Sixteen Substitutions on a Basic, Partly Greasy Surface

The surface this binder covers is rich in positive charge, with lysines and arginines on helices, and a short loop between them offers a hydrophobic patch built around an isoleucine and a proline. It belongs to an Rrf2 family transcriptional regulator from Alphaproteobacteria, a member of a family of DNA-binding proteins; the sequence shown may be one domain of it. The binder is a 69-residue miniprotein. Every structure and every outcome below is a computed prediction from a structural model, plausible but not tested by experiment.

Target sequence: MNFRLTKRTMLAIEAVLDVAYYAGSQPVQAKEITQRQKIPMRYLEHVMQILVHKNILRGVRGPKGGYVLAKERRKISLADIIIILEQSMPSDDEDDGTVHSELGQMVISPVWNDLSSKIIDMLSEITLEDLCRRGEHLGVGGKNIETSDYII

Starting binder sequence: MFEGMTLEELVEFIENGGYKDLDLDELDELLDEIEEHNPDFDEFFIKAFLRYDDQEELFQAIYEFLKNN

The predicted pose of the binder on its target:
Amino acid sequence: MNFRLTKRTMLAIEAVLDVAYYAGSQPVQAKEITQRQKIPMRYLEHVMQILVHKNILRGVRGPKGGYVLAKERRKISLADIIIILEQSMPSDDEDDGTVHSELGQMVISPVWNDLSSKIIDMLSEITLEDLCRRGEHLGVGGKNIETSDYII
Amino acid sequence: MFEGMTLEELVEFIENGGYKDLDLDELDELLDEIEEHNPDFDEFFIKAFLRYDDQEELFQAIYEFLKNN
Repeated sequence: MNFRLTKRTMLAIEAVLDVAYYAGSQPVQAKEITQRQKIPMRYLEHVMQILVHKNILRGVRGPKGGYVLAKERRKISLADIIIILEQSMPSDDEDDGTVHSELGQMVISPVWNDLSSKIIDMLSEITLEDLCRRGEHLGVGGKNIETSDYII
Repeated sequence: MFEGMTLEELVEFIENGGYKDLDLDELDELLDEIEEHNPDFDEFFIKAFLRYDDQEELFQAIYEFLKNN
């Protein structure tokens, strides 16, 4: 699988992480996500439908509804999200990175495919739990958690 | 806020740069009203939003979509 880091993929990662980071006793509402990411609701709803269909998120109905993760944070990696987006939303961009020359097909493509595979393997080791812990350490969203040696 | 506007009024609002002063809620209302005039707008908008990072380029593309149906 060829790795492509697209705007749609980054926006989807950001939306999933938002849910993982801010969901507590209540689901995260779509409006909260659009306000934090500064994107149109129309676009967010499109992305969220895919993520629910692919069992990354789960929708909760009702006036206190919204989105939660469908799986534990430690079981969802960046690679999981990227792979799902690449399968569900094929680029209709004219430049899809396909090469046509013999040098392109025999030399460039194999090198790129090998690098892309290695990048995906590295991304599979980064979970939403890892990212949420980084956000908490950095104080994102007012979650100022000081690391303490008291645990040890 | 855009409820009841004709297609011609929406096109003129965009052409005059009225979108530059909208907040996100007002932007969503504008997009919803456009879709009421043209149901094919949703599919177009998803692709346009992904293609254009610049607000003026995005709304120029929307303007051209509305002029061409």

In the starting model, binder helices 2 and 3 do most of the work. On helix 2, D25 forms a salt bridge with target K31, D32 and E35 do the same with target R42, and the side chain of D28 hydrogen-bonds to the backbone of target M41. On helix 3, D42 also pairs with R42, while F45, I46, F49 and L50 supply nonpolar contacts to target residues including P40, Y43 and H46. In the loop that follows, D53 pairs with target K7. Each step below makes one substitution in the template, meaning the best design so far, and compares the result with that template.

1. L50 sits on binder helix 3, against target K7, R8 and Y43. What happens if it becomes another flexible nonpolar residue, L50M? The substitution is predicted to bind worse, so the template keeps L50. M50 holds its contact with R8 but loses those with K7 and Y43. The likely reason is simply this lost contact, since the two side chains are similar in polarity.

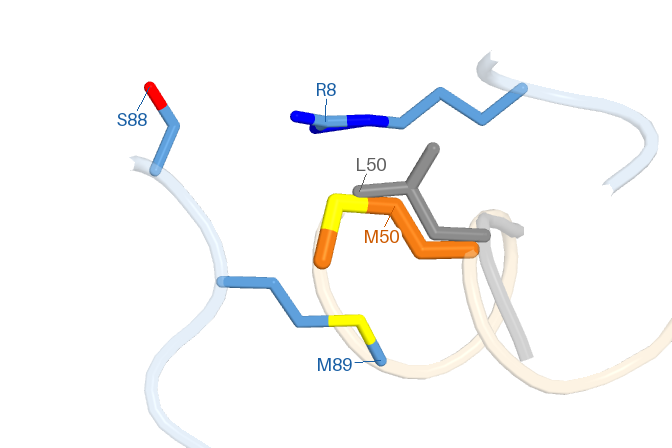
L50M, with the old side chain in gray, the new one in orange and target residues R8, S88 and M89 in blue; the old binder is laid onto the new pose. In every panel, a dashed line is a polar contact in that particular model; some don't hold up in repeat predictions, and the text doesn't count them.

2. L31, on binder helix 2, lies near target P40 and R42 but makes little contact with either. Does an aromatic residue with a hydroxyl, L31Y, use the space differently? It comes out far ahead in the prediction, and Y31 is carried forward into the template. The new side chain rests against P40, and F49 of the binder gains contact with target K7. An aromatic ring often sits well against proline, which may account for much of the gain.

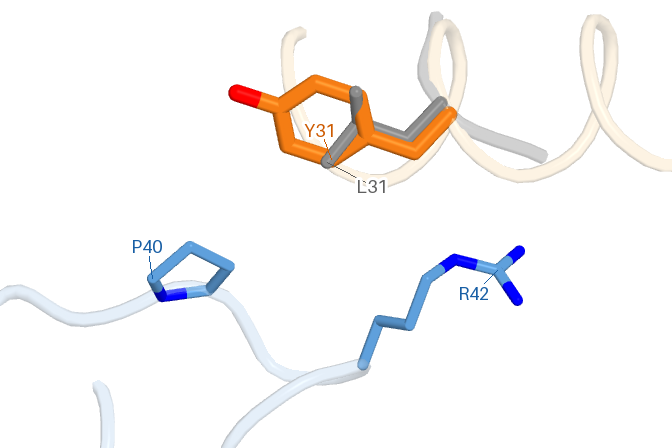
L31Y, shown with target residues P40 and R42.

3. How much of Y31 is ring and how much is hydroxyl? Y31F keeps the ring and removes only the hydroxyl. It is strongly disfavored by the calculation, and Y31 stays. Yet the contacts alone would not suggest this: F31 still touches P40, adds contact with R42, and its backbone gains a hydrogen bond to R42. The hydroxyl therefore seems to matter, but the modelled contacts do not show how.

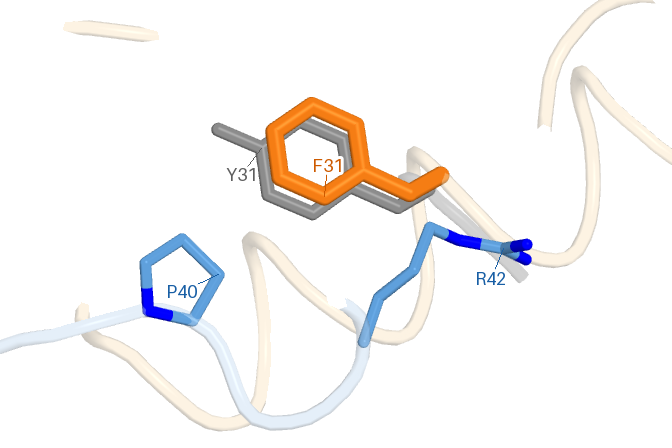
Y31F, shown with target residues P40 and R42.

4. Back at position 50, where leucine touches target K7, R8 and Y43, would a larger aromatic side chain cover more? L50F is predicted to bind far worse, and the template is unchanged. The model does not settle on a reliable placement for this variant, so its contacts cannot be compared with those of L50. The extra bulk of phenylalanine may be hard to fit here, but that remains a guess.

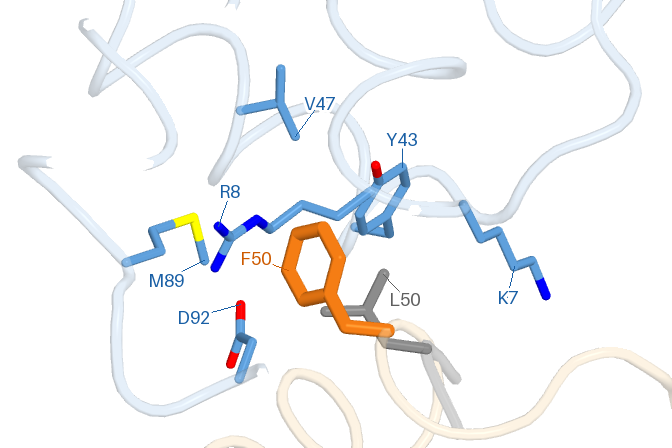
L50F, shown with target residues K7, R8, Y43, V47, M89 and D92.

5. D42, at the start of binder helix 3, forms a salt bridge with target R42. Can a neutral but polar side chain stand in for it, as in D42Q? The calculation finds next to no difference, and the template keeps D42. Q42 gives up the salt bridge but hydrogen-bonds to R42, including its backbone, and Y31 gains contact with the same arginine. These new polar contacts plausibly offset the lost charge pairing.

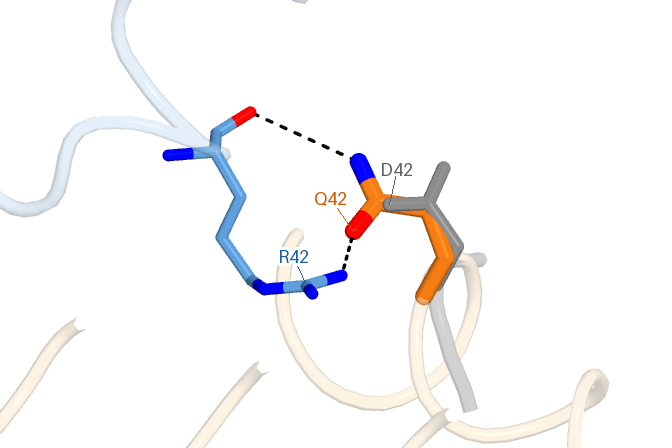
D42Q, shown with target residue R42.

6. F49 is the central aromatic residue of binder helix 3, touching target K7, L11, I39, P40 and Y43, while its backbone hydrogen-bonds to K7. Would a still larger ring, F49W, do more? It is computed to be highly unfavorable, and F49 remains. The tryptophan keeps the backbone hydrogen bond and most of the contacts, losing only L11. Its greater size may suit this site poorly, although the loss of one contact hardly explains so large a drop.

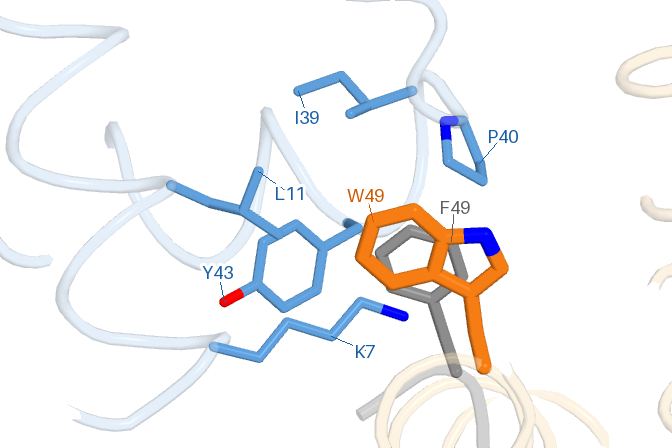
F49W, shown with target residues K7, L11, I39, P40 and Y43.

7. On binder helix 2, the side chain of D28 hydrogen-bonds to the backbone of target M41 and also touches that residue. What if its charge is reversed, as in D28R? The variant falls far behind in the prediction, and D28 is retained. No dependable pose emerges, so the fate of the M41 contact is unclear. Placing a positive charge on a surface already crowded with lysines and arginines is a likely source of trouble.

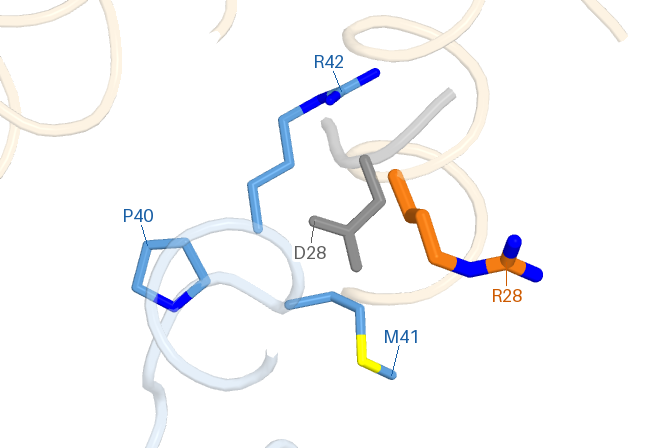
D28R, shown with target residues P40, M41 and R42.

8. If a larger ring can be tried at position 49, so can a side chain with no ring at all. How does F49L fare beside target I39, P40 and Y43? It is predicted to bind far worse, leaving F49 in the template. Its placement is too uncertain for a contact-by-contact comparison. Leucine is nonpolar but smaller and not aromatic, so it probably cannot replace what phenylalanine provides here.

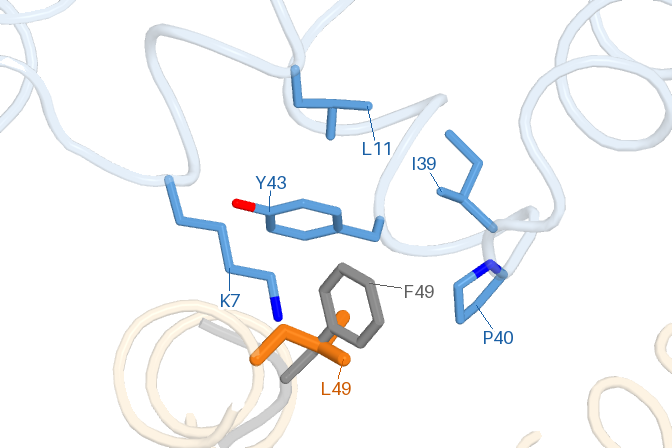
F49L, shown with target residues K7, L11, I39, P40 and Y43.

9. E35, near the end of binder helix 2, is one of three binder acids paired with target R42. Is it needed, or can a small neutral residue take its place, as in E35S? The prediction is essentially level, and the template keeps E35. S35 loses the salt bridge and nearly all contact with R42. Since D32 and D42 still pair with that arginine, the remaining negative charge may be enough.

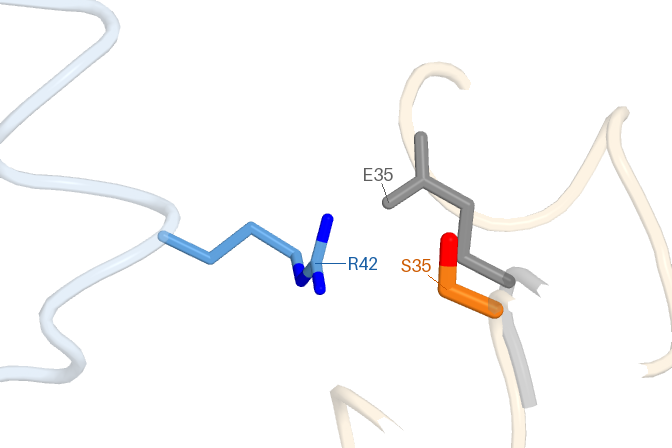
E35S, shown with target residue R42.

10. F41 lies at the start of binder helix 3, at the edge of the interface, with only slight contact to target R42. Can a larger aromatic residue reach further, as in F41W? The substitution is heavily disfavored by the calculation, and F41 stays. W41 makes no lasting contact with the target, and E35 loses some of its contact with R42 while keeping its salt bridge. These small changes do not explain the size of the penalty.

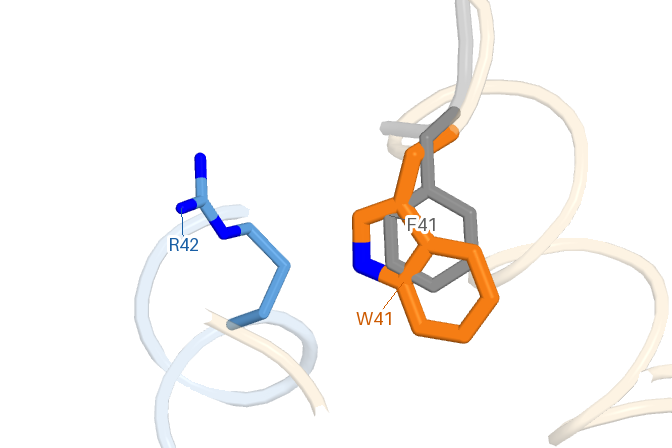
F41W, shown with target residue R42.

11. F45, on binder helix 3, lies against target P40 and R42. Would a flexible, nonpolar side chain without a ring serve as well? F45M comes out far behind in the prediction, and F45 is kept. M45 still reaches R42 but no longer touches P40. E35 also loses contact with R42, while L24 gains contact with target Q35. Losing the aromatic contact with proline is the most likely reason.

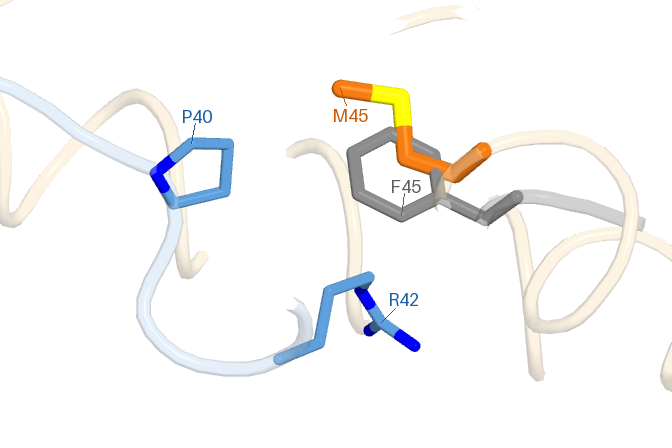
F45M, shown with target residues P40 and R42.

12. Position 50 has so far been tried only with nonpolar side chains, yet its target neighbors include K7 and R8. What does a negative charge do there, as in L50E? It is predicted to bind better, and E50 joins Y31 in the template. E50 forms a salt bridge with R8 and a hydrogen bond to Y43, at the cost of the contact with K7. Y31 gains contact with R42, while E35 loses contact there but keeps its salt bridge. Opposite charges meeting at R8 offer a simple explanation.

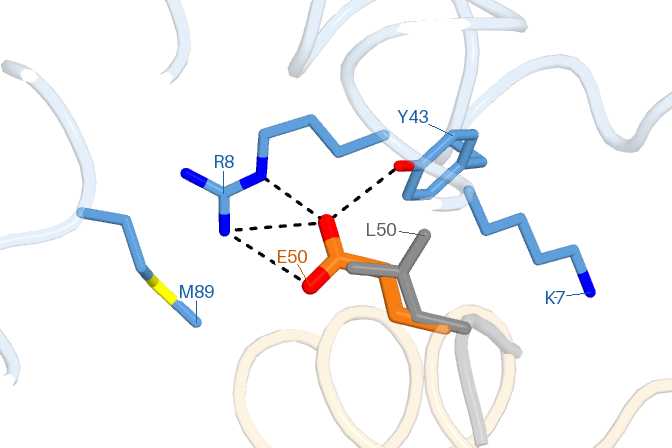
L50E, shown with target residues K7, R8, Y43 and M89.

13. Glutamine at position 42 kept a polar link to target R42. What if the replacement cannot form one, as in D42M? The outcome is about even with the template, which keeps D42. M42 loses the salt bridge and nearly all contact with R42, and Y31 and F45 lose their contacts with that residue too. D32 and E35 still pair with R42, which may be why the loss costs so little.

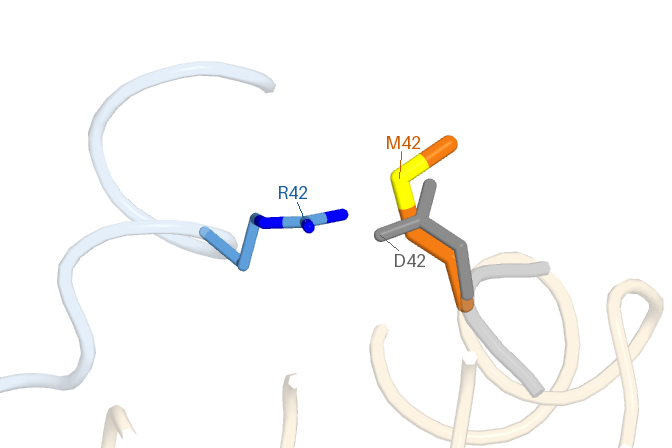
D42M, shown with target residue R42.

14. I46 sits on binder helix 3 against target Y43 and H46. Both neighbors have polar groups, so could a polar side chain work here, as in I46N? It is computed to be very unfavorable, and I46 stays. N46 touches the same two residues but gains no hydrogen bond to them, and D28 loses some contact with M41. The likely reading is that this spot favors a nonpolar side chain, and that asparagine's polar group goes unrewarded.

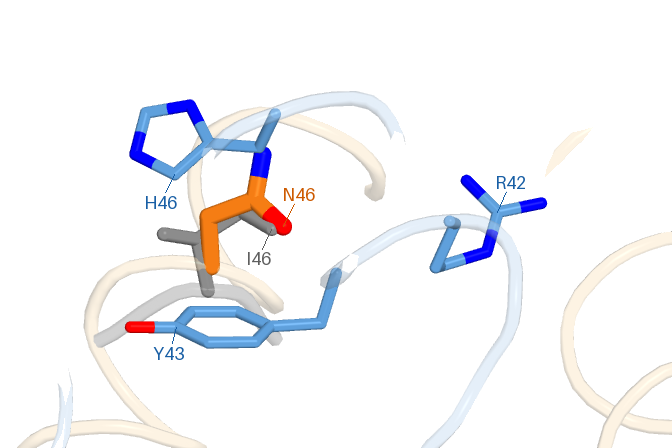
I46N, shown with target residues R42, Y43 and H46.

15. With E50 now in the template, does position 50 truly prefer charge, or would a branched nonpolar residue do as well? E50I tests this, and it is predicted to bind far worse, so E50 remains. I50 touches K7, R8 and Y43, but the salt bridge with R8 and the hydrogen bond to Y43 are gone, and Y31 loses contact with R42. Having more neighbors in reach does not appear to make up for the lost polar pairing.

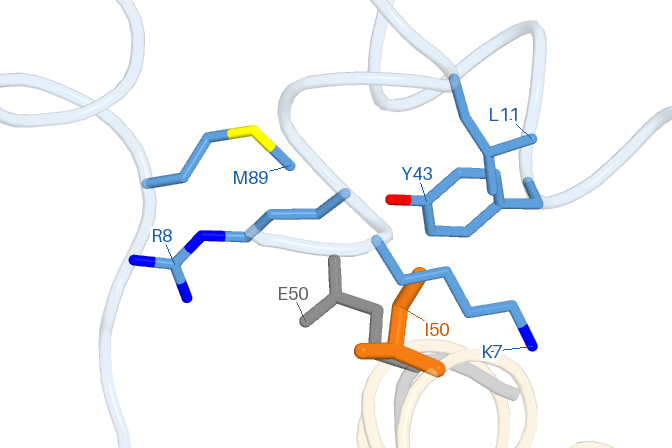
E50I, shown with target residues K7, R8, L11, Y43 and M89.

16. Position 49 has been given a larger ring and no ring. What about the same ring with a hydroxyl added, F49Y? The calculation places it level with the template, which keeps F49. Y49 retains the backbone hydrogen bond to K7 and the contacts with K7, P40 and Y43, losing only I39, while L24 gains contact with Q35. A ring of nearly the same size seems to preserve most of what matters.

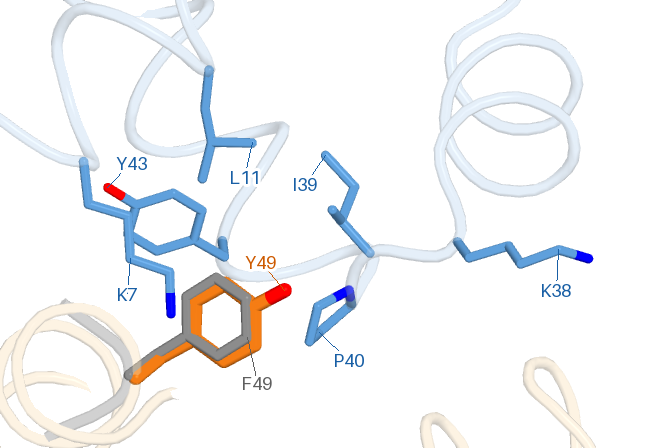
F49Y, shown with target residues K7, L11, K38, I39, P40 and Y43.

The best design therefore carries two substitutions, L31Y and L50E, and is predicted to bind far better than the starting binder, with a confidently modelled interface.

Final binder sequence: MFEGMTLEELVEFIENGGYKDLDLDELDELYDEIEEHNPDFDEFFIKAFERYDDQEELFQAIYEFLKNN

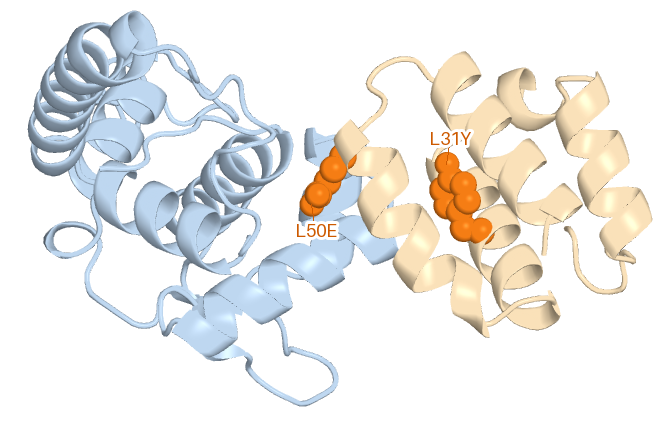
The whole final complex, with the target in pale blue, the binder in pale orange and the side chains that differ from the start as orange spheres.

What, then, do the predictions favor against this target? Around the loop at P40, they favor aromatic side chains of the right kind. Position 49 accepts phenylalanine or tyrosine, but not tryptophan or leucine. Position 45 favors phenylalanine over methionine. Position 31 favors tyrosine over both leucine and phenylalanine, so its hydroxyl appears to count, for reasons the contacts leave open. Beside Y43 and H46, position 46 favors isoleucine over asparagine.

Around this patch, the target's basic residues favor acids on the binder. At position 50, glutamate facing R8 is preferred to leucine, and methionine, phenylalanine and isoleucine all fare worse than the template they were tried in. At position 28, aspartate, which can hydrogen-bond to the backbone of M41, is strongly preferred to arginine. R42 is already met by several acids, and positions 35 and 42 each tolerate a neutral replacement when changed alone; whether both could change together is untested. So are D25, D32 and D53, whose salt bridges with K31, R42 and K7 make them sensible to keep.

The predictions advise against adding positive charge at position 28, putting a polar amide at position 46, or assuming that a bigger ring is a better one. Tryptophan is heavily penalized at both 41 and 49, and at 41 the contacts do not say why.